Side-chain replacements in a minibinder designed against acylphosphatase

The target was an acylphosphatase from Gammaproteobacteria, a small enzyme that hydrolyzes acyl phosphates. The site comprised a helix face, two glycine-containing loops and several nearby arginines. The binder was a largely helical protein of 87 residues. All structures and effects on binding were computed, and none was measured.

Target sequence: MSKVCIIAWVYGRVQGVGFRYTTQYEAKRLGLTGYAKNLDDGSVEVVACGEEGQVEKLMQWLKSGGPRSARVERVLSEPHHPSGELTDFRIR

Starting binder sequence: QKFKFSKSEAKEFLREFEKIVKNPEDDDDDAVYFLALVVENSSVSIAERAYSLMEKLVNIYKKRGSKRIAELEKVLAEAREKLRKKQ

In silico complex, binder last:
Amino acid sequence: MSKVCIIAWVYGRVQGVGFRYTTQYEAKRLGLTGYAKNLDDGSVEVVACGEEGQVEKLMQWLKSGGPRSARVERVLSEPHHPSGELTDFRIR
Amino acid sequence: QKFKFSKSEAKEFLREFEKIVKNPEDDDDDAVYFLALVVENSSVSIAERAYSLMEKLVNIYKKRGSKRIAELEKVLAEAREKLRKKQ
């Protein structure tokens, strides 16, 4: 019932291998809003907002490695407070 | 991870990628890899559309001189073989 937001940083072979789009696919199936963004350090930043249990499912999905083309080595996350409203799950 | 794309999900993503192909801002290797998943995990008609979009994107990136073109052409070739098996 409660809405939560989490920001995560995913490290590994995660850019240019379909990771952002597969994250978007999974997030939309879980009813989550937010985004997946490639950062200059090679990580992917993921913001996900929605029902607490569904956000946790997305976090577990990220930790389990995403698509076969990706290799997730580490996920760091923390509570997030977005400055504006997130109404979709976007690729940035 | 296993992926299954409903017909409505696949159509939504293909519409998005059709827009990307018409005016790609940057090389989008992520899109090529994701379309390969659609080819693998969809009905033949949806896989054919996804493959066509892959070809268009890879050709654009080749003309732009992408440094990853050899890898992208390999991904495209693998997707073509998977599509052939559906046909």

Every replacement was made in the binder, and each mutant was compared with the parent sequence, meaning the best design up to that point.

(1) Histidine was introduced in place of Asp30, a second-helix residue that hydrogen-bonded to the backbone of target Gly16, Val17 and Gly18 and formed a salt bridge with Arg20. Predicted binding was greatly reduced. No reliable bound arrangement emerged, probably because a bulky, mostly neutral ring could not substitute for a compact carboxylate against this loop.

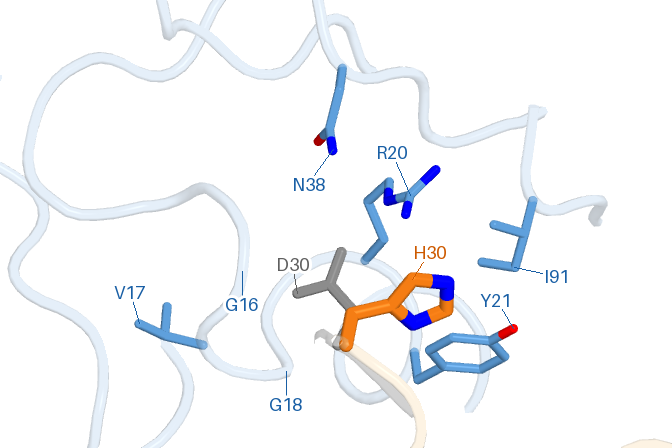
Histidine in place of Asp30, overlaid on the earlier pose near target Gly16, Val17, Gly18 and Arg20, with the old side chain gray, the new one orange and target residues blue. The close-ups each come from a single predicted structure, whose polar contacts are dashed; a bond that most other predictions lack is treated as absent in the text.

(2) Tyrosine was placed in the first helix instead of Phe13, which rested against target Tyr25. The mutant was favored by the calculation and became the parent sequence. Tyr13 kept the same contact; its hydroxyl may have suited the polar surroundings, although no new bond accounted for the gain.

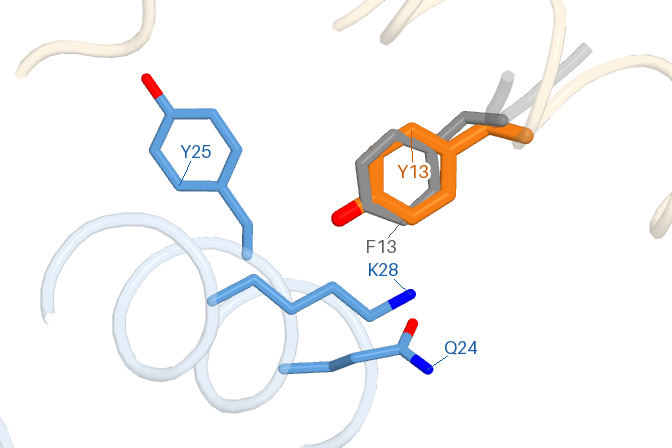
Tyrosine in place of Phe13, with target Gln24, Tyr25 and Lys28.

(3) This mutant carried histidine in place of Phe34, which lay against target Tyr21, Thr22 and Tyr25, and aspartate in place of Glu40, which paired with target Arg68. It was far inferior by the score, and its position on the target was uncertain. A more polar ring, a shorter acid or both could have been responsible.

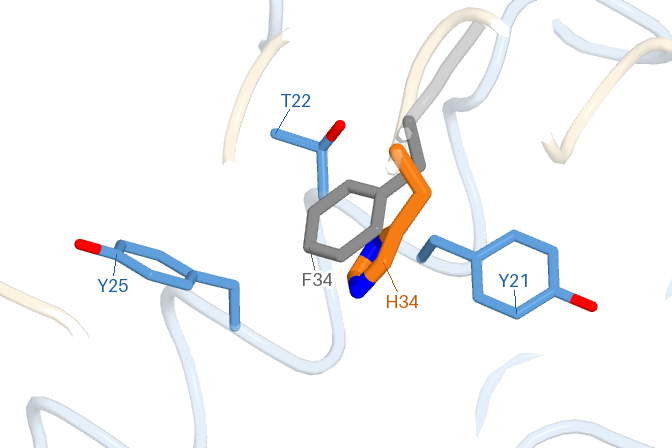
Histidine in place of Phe34, with target Tyr21, Thr22 and Tyr25.

(4) Phe17, in the first helix, contacted target Tyr21. Tyrosine in its place was expected to reduce affinity sharply. The contact persisted, leaving the loss unexplained, though the position may have had little tolerance for an added hydroxyl.

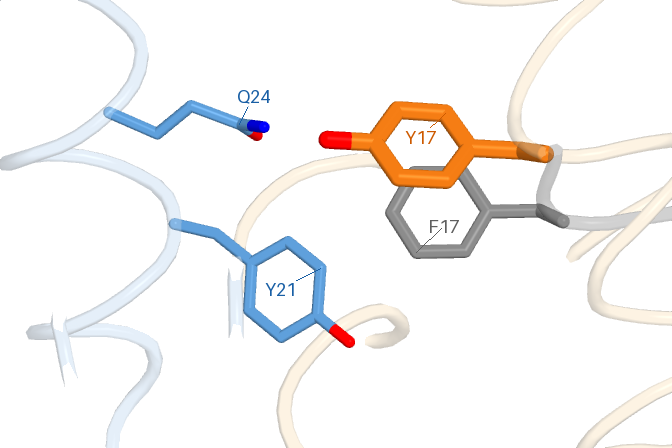
Tyrosine in place of Phe17, with target Tyr21 and Gln24.

(5) Leucine was substituted for Tyr13, which leaned on target Tyr25. The mutant was expected to be a weaker binder. Leu13 still reached Tyr25, suggesting that an aromatic ring served better here than an aliphatic group.

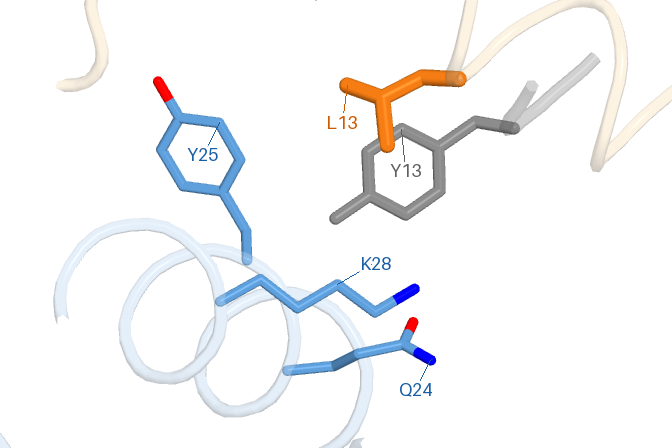
Leucine in place of Tyr13, with target Gln24, Tyr25 and Lys28.

(6) Phenylalanine was introduced in place of Tyr33, a second-helix residue covering target Gly16, Val17 and Ser69. Predicted binding was improved, and the replacement was carried forward. Phe33 kept all three contacts, while binder Glu9 regained a salt bridge with target Arg29. Removing a hydroxyl that had no steady partner on the target may have lowered the cost of burying the ring.

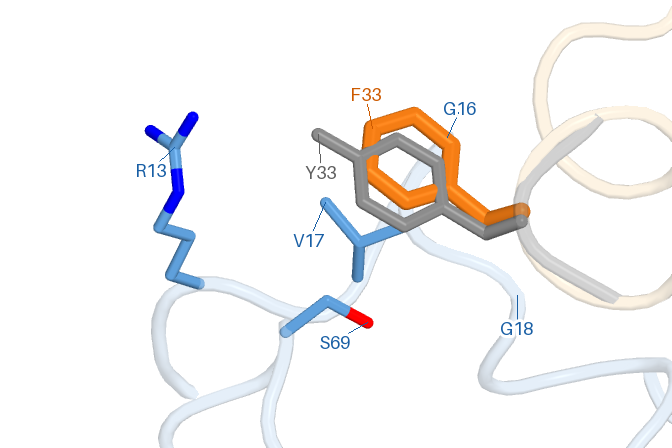
Phenylalanine in place of Tyr33, with target Gly16, Val17 and Ser69.

(7) Phe3, in the binder's N-terminal loop, nestled among target Thr22, Tyr25, Trp61 and Pro67. Tyrosine in its place was disfavored by the calculation. The new ring retained Thr22 and Tyr25 but lost Trp61 and Pro67, as though the hydroxyl prevented it from seating fully in this largely nonpolar pocket.

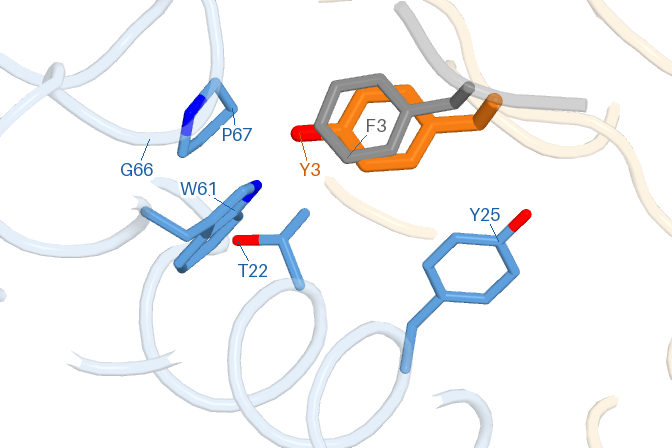
Tyrosine in place of Phe3, with target Thr22, Tyr25, Trp61 and Pro67.

(8) Threonine was placed in the fourth helix instead of Glu71, the salt-bridge partner of target Arg13. The mutant was inferior by the score. Thr71 made no lasting contact with the target, presumably lacking both the charge and the reach to engage the arginine.

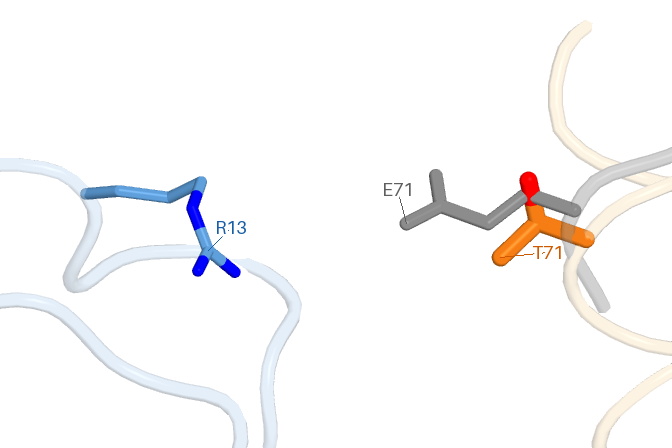
Threonine in place of Glu71, with target Arg13.

(9) Leucine was tested in place of Phe3, the ring between target Thr22, Tyr25, Trp61 and Pro67. Predicted binding was greatly reduced. Like tyrosine, leucine contacted only Thr22 and Tyr25. Hydrophobicity alone therefore seemed insufficient, and spanning the pocket probably required the shape of a phenyl ring.

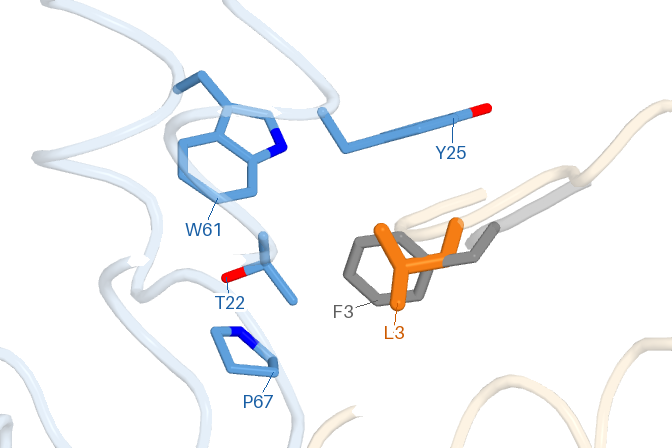
Leucine in place of Phe3, with target Thr22, Tyr25, Trp61 and Pro67.

(10) Tyrosine in place of Ile20 was combined with asparagine in place of Leu37. Ile20 only grazed target Tyr21, and Leu37 lay at the edge of target Thr22 and Pro67. The mutant was strongly disfavored by the calculation. Both new residues remained marginal to the interface, and binder Gln1 lost its hold on target Trp61. Either replacement might have disturbed the packing of the binder's own helices.

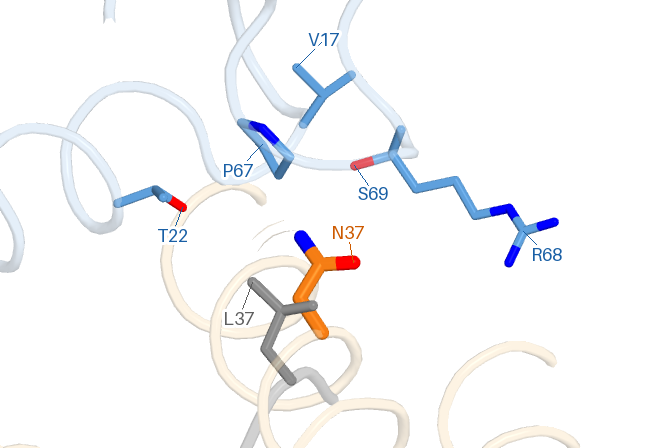
Asparagine in place of Leu37, with target Val17, Thr22, Pro67 and Ser69.

(11) Valine was introduced in place of Asp28, which hydrogen-bonded to target Tyr21, along with asparagine in place of binder Arg68, a loop residue bonded to the backbone of target Gly16 and close to the like charge of target Arg13. The pair was expected to reduce affinity. Neither new residue held a steady contact, so the lost hydrogen bonds may have outweighed any relief of repulsion.

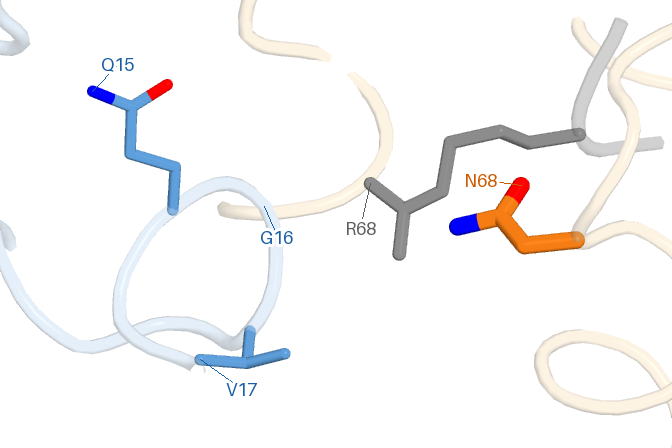
Asparagine in place of binder Arg68, with target Gln15, Gly16 and Val17.

(12) This mutant had valine in place of Phe3, the occupant of the pocket by target Trp61, and tyrosine in place of binder Arg68, which bonded to target Gly16. It was expected to be a much weaker binder. Val3 reached only Tyr25, and Tyr68 had no stable target contact. An underfilled pocket would agree with the leucine result, although the two effects were not separated.

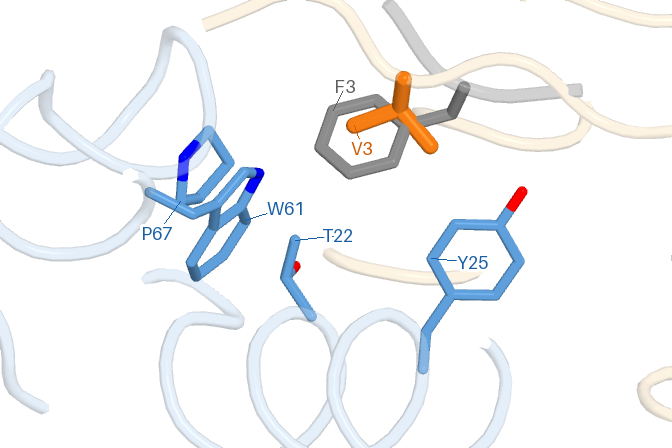
Valine in place of Phe3, with target Thr22, Tyr25, Trp61 and Pro67.

(13) Asparagine was substituted for Asp29, which sat against target Gly16 in the second helix. Predicted binding was essentially unchanged, and the parent sequence was kept. Asn29 only brushed Gly16, and the charge at this position appeared to matter little.

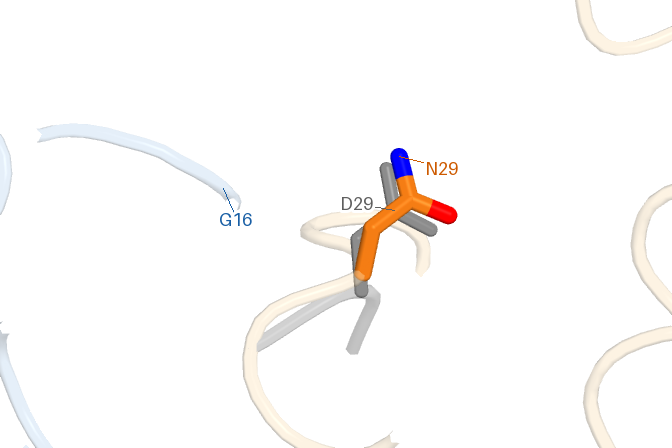
Asparagine in place of Asp29, with target Gly16.

(14) Tryptophan was tested in place of Phe17, the neighbor of target Tyr21. The mutant was far inferior by the score. Despite its size, Trp17 made only slight contact with Tyr21, suggesting that the indole did not fit the space used by phenylalanine.

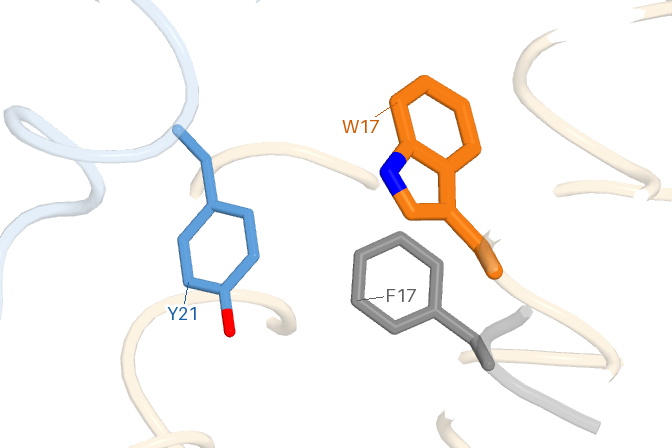
Tryptophan in place of Phe17, with target Tyr21.

(15) Valine in place of Phe17 put a small, branched side chain where the ring had met target Tyr21. This was expected to reduce affinity markedly. Binder Val17 made no steady contact with the target. Taken with tyrosine and tryptophan, the result implied a narrow preference for the size and nonpolar character of phenylalanine.

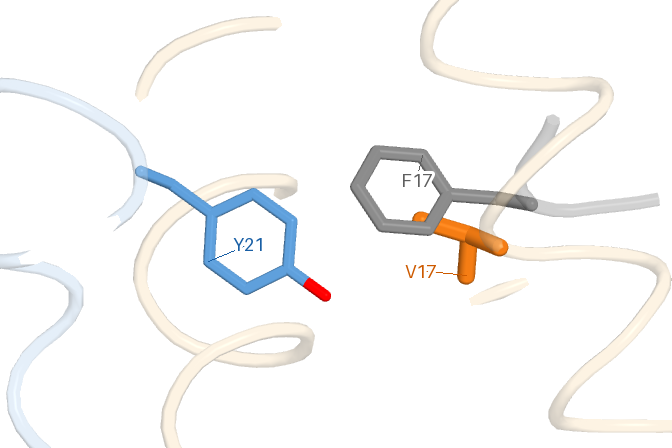
Valine in place of Phe17, with target Tyr21.

(16) Serine was introduced in place of Asp30, which in this parent sequence bonded to the backbone of target Gly16, Gly18 and Phe19 and paired with Arg20. Predicted binding was reduced. Ser30 merely rested on Gly16, without the hydrogen bonds or salt bridge. Backbone amides beside an arginine form a typical anion site, which may explain why neither serine nor histidine matched aspartate.

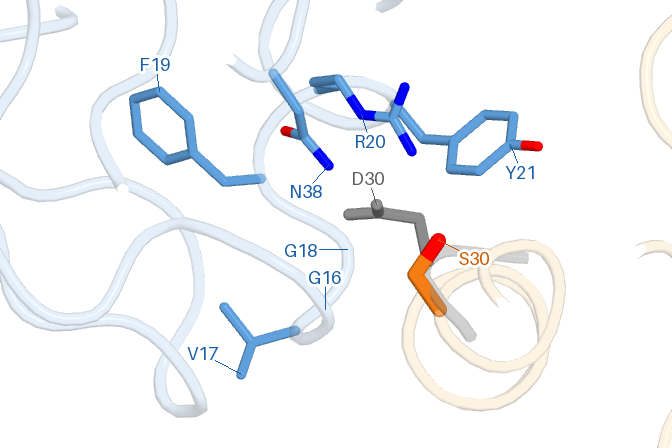
Serine in place of Asp30, with target Gly16, Gly18, Phe19 and Arg20.

(17) Phe34, in the second helix, contacted target Tyr21, Thr22 and Tyr25. Tyrosine in its place was strongly disfavored by the calculation. Tyr34 lost Tyr25, and binder Phe3 lost target Trp61, so the hydroxyl may have disrupted a closely fitted aromatic cluster.

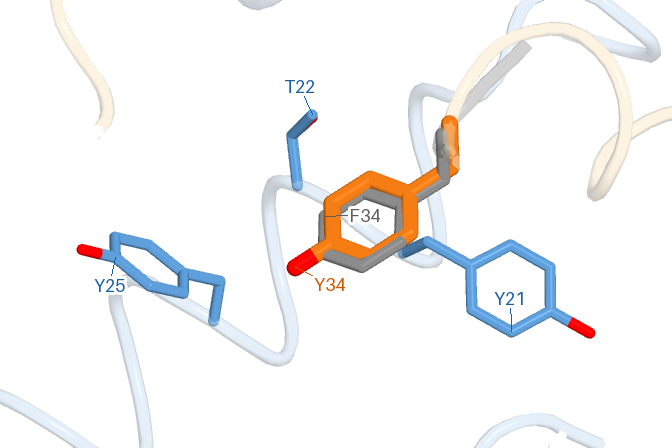
Tyrosine in place of Phe34, with target Tyr21, Thr22 and Tyr25.

(18) Serine was substituted for Tyr13, which by then touched target Gln24 and Tyr25 only lightly. The mutant was expected to be a much weaker binder. Ser13 stayed at the margin of Tyr25, and binder Phe3 lost its contact with that residue. The ring at position 13 may thus have supported neighboring side chains, a role that a hydroxyl alone could not fill.

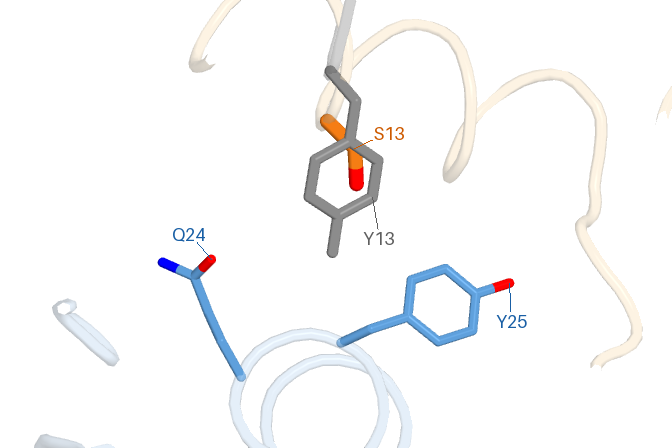
Serine in place of Tyr13, with target Gln24 and Tyr25.

(19) Isoleucine in place of Ala31, which scarcely reached target Tyr21, was combined with phenylalanine in place of binder Tyr61, a third-helix residue without steady target contacts. The mutant was superior by the score, and both replacements were retained. Ile31 packed against Tyr21, while Phe61 remained uninvolved. Binder Asp27 gained a salt bridge with target Arg20, and Asp28 released Tyr21. Fuller coverage of Tyr21 was a plausible cause, but neither replacement was tested alone.

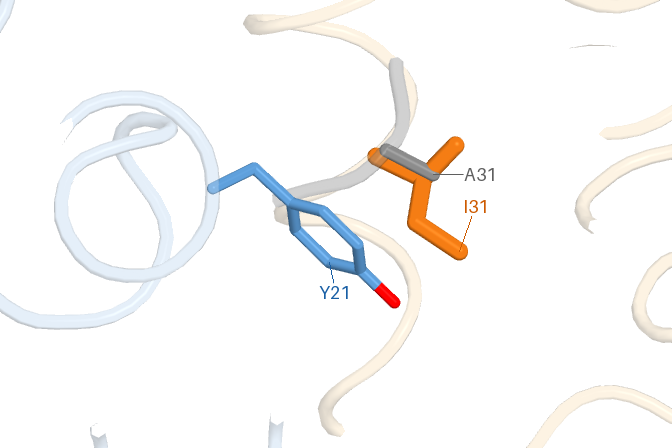
Isoleucine in place of Ala31, with target Tyr21.

The best design overall was mutant 19, which differed from the start by Tyr13, Ile31, Phe33 and Phe61. Its modelled interface was of high confidence, and its predicted binding was greatly improved over that of the starting design.

Final binder sequence: QKFKFSKSEAKEYLREFEKIVKNPEDDDDDIVFFLALVVENSSVSIAERAYSLMEKLVNIFKKRGSKRIAELEKVLAEAREKLRKKQ

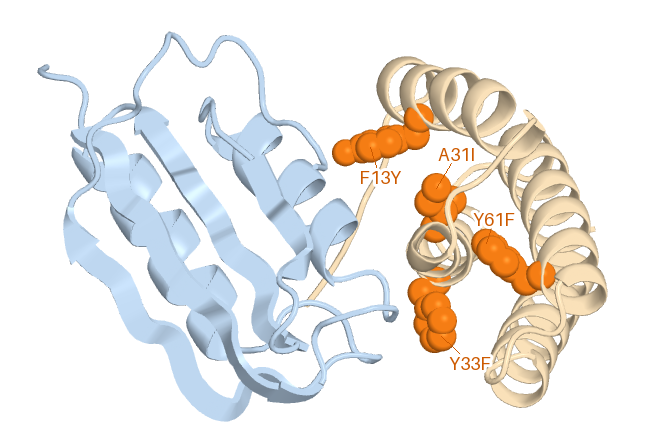
The final complex, with the target pale blue, the binder pale orange and the side chains that differ from the start as orange spheres.

The predictions favored a binder that met the target's aromatic surface with closely fitted phenylalanines: Phe3 between target Thr22, Tyr25, Trp61 and Pro67, Phe17 against Tyr21, Phe34 across Tyr21, Thr22 and Tyr25, and Phe33 over Gly16, Val17 and Ser69. Tyrosine was inferior at all four positions, and was preferred at position 13, on the edge of the interface. A larger aliphatic residue at position 31 was favored as part of a pair.

The calculations also favored acids facing the target's basic features, notably Asp30 at the Gly16 to Arg20 loop and Glu71 opposite Arg13. Binder Glu40 paired with target Arg68, but its contribution was not isolated, and position 29 tolerated a neutral amide. The changes to avoid, by these predictions, were adding hydroxyls to the closely packed rings, shrinking the side chains at positions 3, 13 or 17, enlarging Phe17, and removing the carboxylate at position 30 or 71.